# Substitutions in a minibinder against a bacterial putative restriction endonuclease domain-containing protein

Target sequence, possibly one domain of the protein: MSAGFVTAADLQLQLGGIPLERIRLVPPPGMATDDDAMEVKDREGRTCEVIDGVLVEKAMGVFESRLAIVLAYFIERYLDSHDLGIALGADGLVRISATRSRAPDVSFVKWSKLPNRKFPAAPVPNLVPDLAVEVLSRDNTRAEMDAKLDDYFTAGVRAVWIIDPKRESAEVYESRHSSLTIGMDGTLVADGLLPGFQLSMRELFDRAGNR

Starting binder, 72 residues: GAEELARLLAELIEAAAKHPENESKVEEAVRWATRRGERHPGDIPRLIRLVRKLVEAVRRGIDLAVHFILPN

Folding the sequences together gives this model.
């Protein structure tokens, strides 16, 4: 009985049923570190998250990338007149707990988390964003999103938005078990983090779709 | 030590030559283990145990593309 063998299928199930091609088998699951994620980024240009020592590749399609950049634009435009912090894009890997490093598609970080308004020098800083945004792709599963919600709220993220391009909707979480689902006629707000920020879902999607 | 890890990595490469289905994963694993051993010498005993298991798996014809070995 060798306890040393675990299949990719077994690990896939543990990770919420994500596609096998997103799960890296080297380093061996359980041994991956932030340094290993950075090595993959340097060598291949691929962004990976670190989940209990497993490298999991991010999947982001062209439209999901477009939605993320447009959302970041609206947040940064608001920040021009509300000097509260900064937005980050999809490739910024941050260590949010001892076993989890995540790269939200968009995030917002208050100045209070960035002493002297500087980023830490570390390639993967210990940094918990105040807002994390995930834009769903075909390769995401509900179980994966539930794990991300758990990670973010356990780490102290104040709000999480899950934007679903297929349904043209967003789930807005202010705590792990308190959410609101809004559609195209709804408005994204973050009164506890971004006072007065309002973004029409229709405006977000129209601009992302070049309308 | 470092000499034993290097010997085991060479042994892993040799084993993979007899099992072409594993060559790509073995090359990747050798590159990773070499770099980890150089950057974190304290990990070398753990890497030795892992690479020994990989040699055994490859010699038995276990396909690393669908199987992998968890470190103990």

The binder's second helix lies across the target's Val26–Met31 loop and reaches its acidic Asp36 and Glu39. The third helix touches target Phe5, Pro28 and Met31, while a short strand and its flanking loops form backbone hydrogen bonds with target Gly4, Val6 and Ala8. All structures and outcomes here are computed; no binder was made or tested.

Each variant is compared with the baseline, the best design up to that point.

## L50W

Binder Leu50, in the third helix, rests against target Pro28. One would expect the L50W variant to bind more tightly than the starting design. Trp50 keeps that contact, probably offering the proline ring a broader surface. Binder Pro71 also reaches Pro28, Leu70 replaces Ala57 and Ile62 against target Phe5, and Lys25 leaves target Leu25. L50W is carried forward.

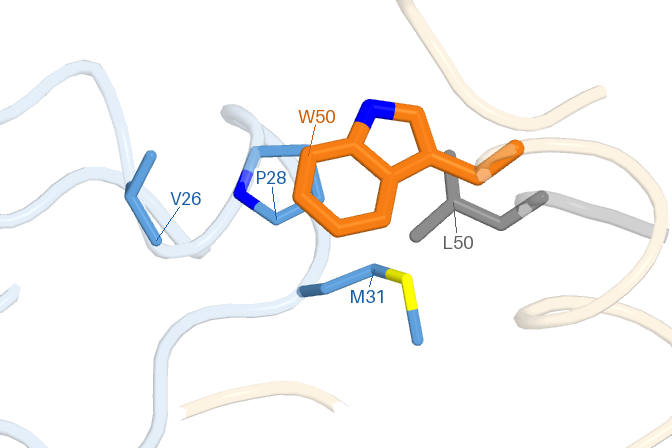
L50W beside target Val26, Pro28 and Met31, with the old side chain gray, the new one orange and target residues blue. Here and below, any dashes link polar atoms that lie close in one sampled model; some don't hold up in repeat predictions, and the text doesn't count them.

## F68V

Phe68, on the binder's strand, contacts target Ala8, Leu11, Leu25 and Pro29. With F68V, the complex is predicted to form more readily. Val68 retains all but Leu11, and its branched side chain may better suit a strand. F68V joins the baseline.

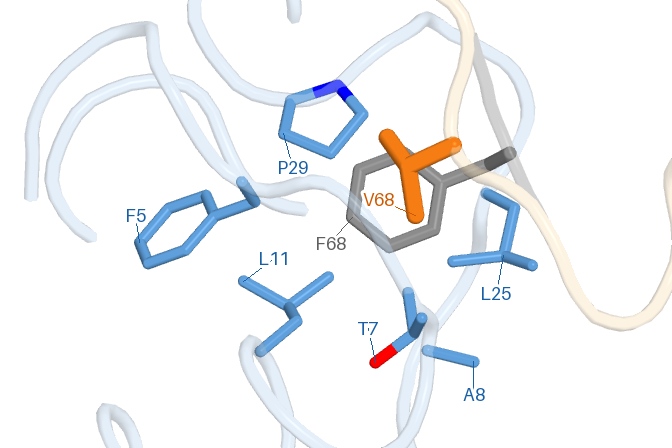
F68V among target Ala8, Leu11, Leu25 and Pro29.

## R35P and L70M

Binder Arg35, in the second helix, forms a salt bridge with target Glu39; loop residue Leu70 touches target Pro29. The computed consequence for complex formation is a large loss. Met70 contacts target Gly4, but Pro35 has no stable partner, and neighboring Arg36 loses its bonds to target Met31 and Asp36. Proline plausibly distorts the helix, although its effect is not isolated. Neither substitution is kept.

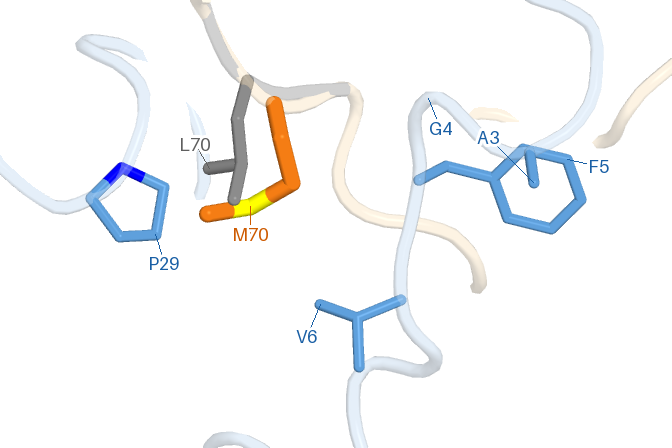
L70M near target Gly4, Phe5, Val6 and Pro29.

## A57F and I69P

Binder Ala57, in the third helix, now lacks a stable contact, and strand residue Ile69 only grazes target Pro28. This variant is expected to bind more tightly than the baseline. Phe57 meets target Phe5, Pro69 remains peripheral, and binder Arg39 gains a salt bridge with target Asp35. Aromatic packing may explain the gain, but neither substitution is assessed alone. Both are carried forward.

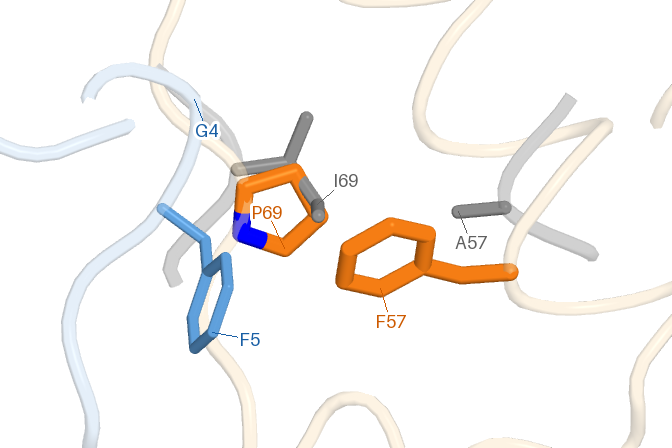
A57F and I69P with target Gly4 and Phe5.

## P71V

Pro71, in the binder's terminal loop, lies against target Pro28 and Met31. After P71V, the modelled complex forms about as readily. Val71 touches the same pair, suggesting that either small nonpolar residue serves, although binder Val68 loses its packing against target Val6. The baseline keeps Pro71.

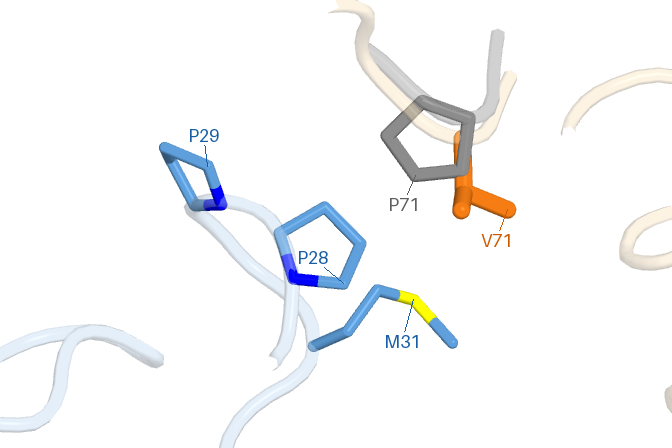
P71V beside target Pro28, Pro29 and Met31.

## R35A and R36W

In the binder's second helix, Arg35 pairs with target Glu39, while Arg36 bonds to target Asp36 and the Met31 backbone. The predicted result is a large loss of binding. Ala35 makes no lasting contact, and Trp36 lies against target Met31 and Thr33. That packing apparently cannot replace the polar bonds, and the baseline stands.

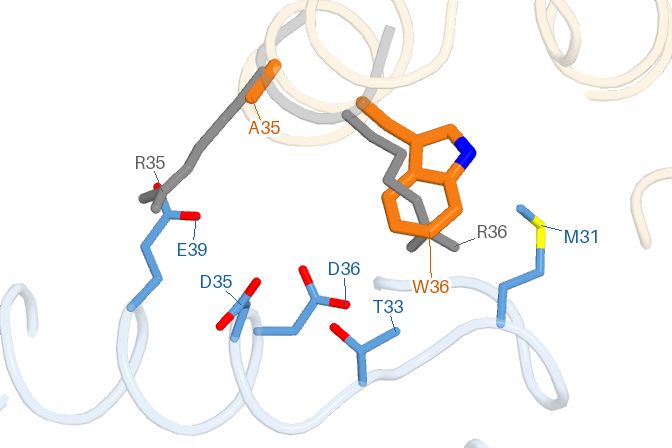
R35A and R36W with target Met31, Thr33, Asp36 and Glu39.

## W32V and P69W

Binder Trp32, in the second helix, covers target Val26, Pro27, Pro28 and Met31 and hydrogen-bonds to Asp36. Binder Pro69 brushes target Gly4, Phe5 and Pro28. One would expect this variant to bind far more weakly. It cannot be placed reliably on the target, so its contacts are unknown. Losing the indole is a likely cause, though bulk at position 69 may contribute. Both substitutions are dropped.

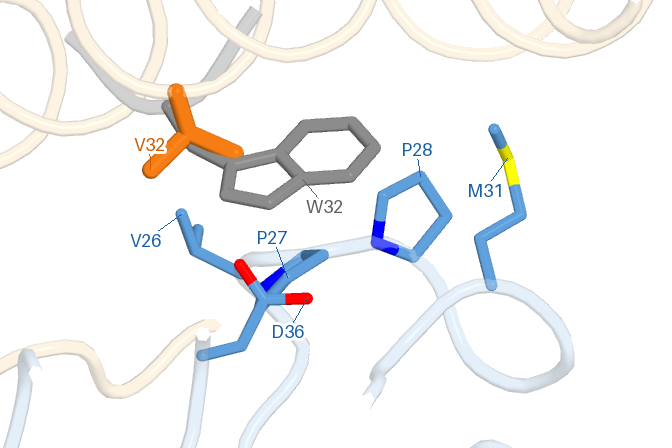
W32V with target Val26, Pro27, Pro28, Met31 and Asp36.

## R36V and F57M

Binder Arg36 bonds to target Met31 and Asp36, and Phe57 contacts target Phe5. With these substitutions, the complex is predicted to form much less readily. Met57 still touches Phe5, but Val36 has no stable partner. Binder Arg35 switches from target Glu39 to Asp36, Arg39 loses its salt bridge, and Val68 leaves target Ala8. The disrupted charge network may be responsible, although F57M cannot be excluded. The baseline is unchanged.

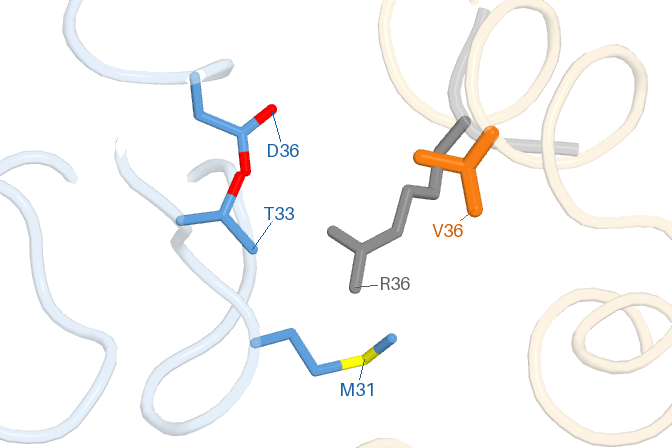
R36V near target Met31, Thr33 and Asp36.

## N72D

The binder's terminal Asn72 has no persistent target contact. The computed effect of N72D on binding is negligible. Asp72 is likewise unengaged, which probably explains the tolerance for its charge. Asn72 stays.

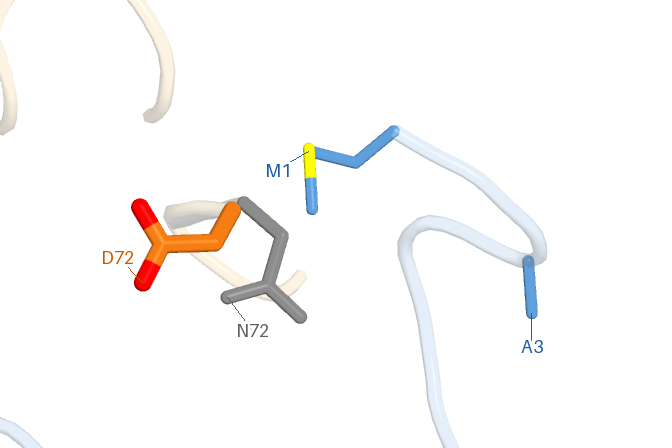
N72D with target Met1 and Ala3.

## R35K and R46K

Binder Arg35 pairs with target Glu39, and Arg46, in the third helix, leans on target Met31. The variant is expected to bind about as tightly as the baseline. The lysines preserve the salt bridge and the Met31 contact, though binder Arg39 loses target Asp35. Neither position appears to require arginine specifically. The substitutions are not adopted.

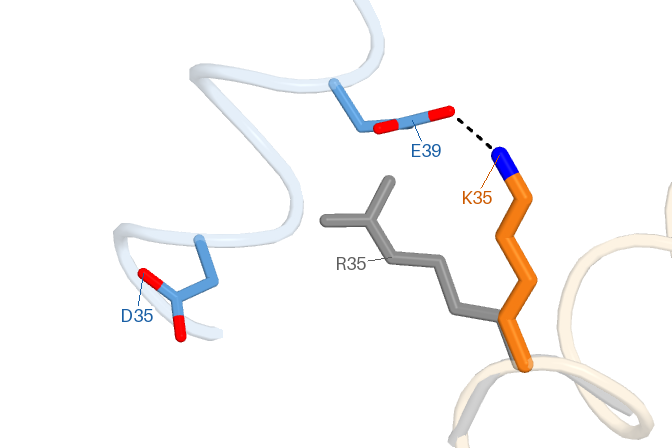
R35K beside target Asp35 and Glu39.

## R39K and V68P

Binder Arg39, in the second helix, pairs with target Asp35. Val68 shares a backbone hydrogen bond with target Val6 and contacts Val6, Ala8, Leu25 and Pro29. Upon substitution, the modelled complex forms far less readily. Lys39 only skims Asp35, and Pro68 retains just Leu25. Proline lacks an amide hydrogen and probably breaks the strand pairing, although R39K may add to the loss. Neither is kept.

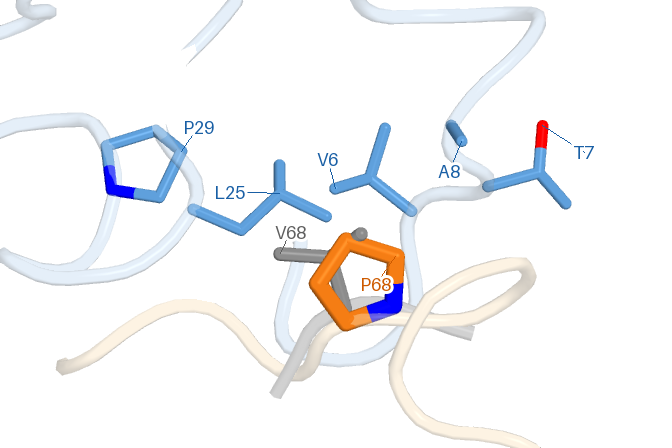
V68P among target Val6, Ala8, Leu25 and Pro29.

## P69D and L70E

Binder Pro69 sits at the interface edge, whereas Leu70 hydrogen-bonds to the target Gly4 backbone and contacts Phe5, Val6 and Pro29. The predicted consequence is a large loss of binding. Asp69 grazes target Val6 and Thr7, and Glu70 disengages. Binder Arg39, Phe57 and Val66 also lose contacts. Two carboxylates seem poorly suited to this nonpolar surface, and the baseline stands.

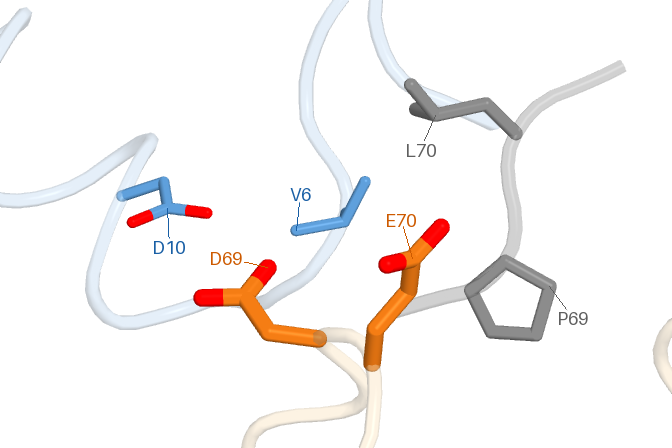
P69D and L70E near target Val6 and Asp10, with the old binder laid onto the new pose.

## A16G

Binder Ala16 lies in the first helix, away from the target. One would expect the A16G variant to bind about as tightly. Gly16 also makes no contact, and the helix presumably tolerates its flexibility. Ala16 is retained.

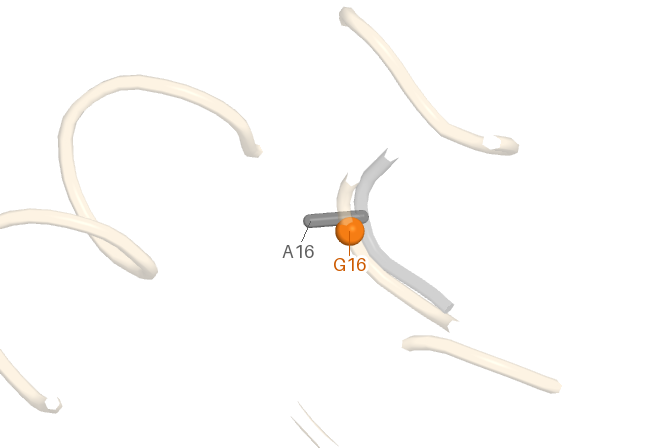
A16G, with no target residue close enough to draw.

## R39N

Binder Arg39 forms a salt bridge with target Asp35. With R39N, the complex is predicted to form about as readily. Asn39 has no stable partner, which suggests that this bridge contributes little. The baseline keeps Arg39.

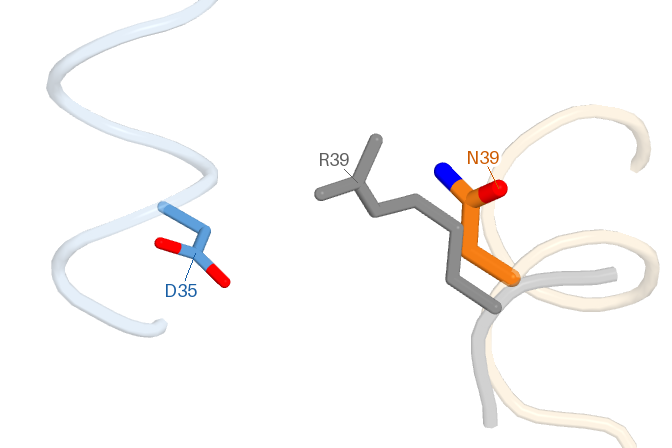
R39N beside target Asp35.

## K25F and R46V

Binder Lys25, in the second helix, touches target Val26, and Arg46 contacts target Met31. The computed consequence for complex formation is a gain. Phe25 spans target Leu25 and Val26, while Val46 maintains the Met31 contact. Nonpolar side chains plausibly match these partners better, though their separate contributions are unknown. Both are kept.

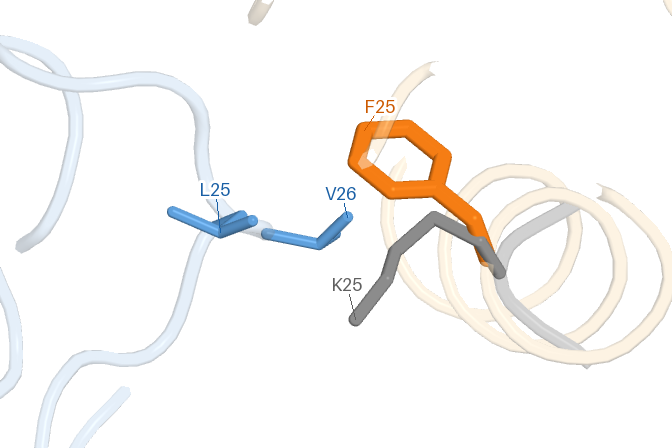
K25F beside target Leu25 and Val26.

## What the target asks of a binder

The best design combines K25F, R46V, L50W, A57F, F68V and I69P, and is predicted to bind far better than the start, with a confidently modelled interface.

Final sequence: GAEELARLLAELIEAAAKHPENESFVEEAVRWATRRGERHPGDIPVLIRWVRKLVEFVRRGIDLAVHVPLPN

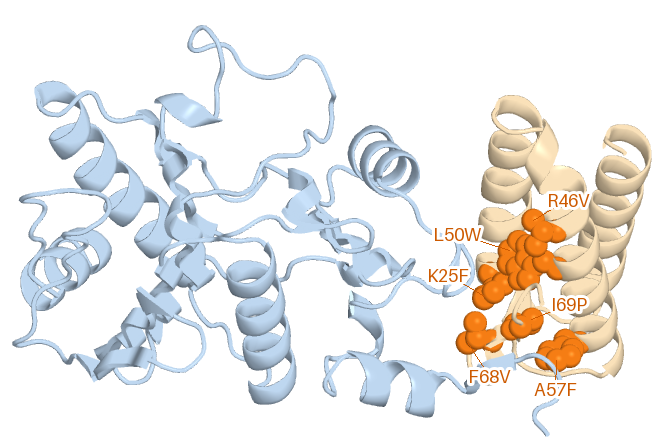
The final complex, with the target pale blue, the binder pale orange and side chains that differ from the start as orange spheres.

The predictions favor nonpolar coverage of the target's Leu25–Met31 loop, with aromatic residues at binder positions 25, 32 and 50 and small nonpolar ones at 46 and 71. They also favor Phe57 against target Phe5, and binder Val68 and Leu70 along the backbone pairing with target Gly4–Ala8. Facing the target's acidic helix, they favor arginine at binder position 36 and arginine or lysine at 35, whereas the charge at 39 appears dispensable.

The changes to avoid are proline at binder position 35 or 68, acidic residues at 69 and 70, and removal of Trp32 or Arg36. These cautions, like several of the preferences, are inferred from paired substitutions.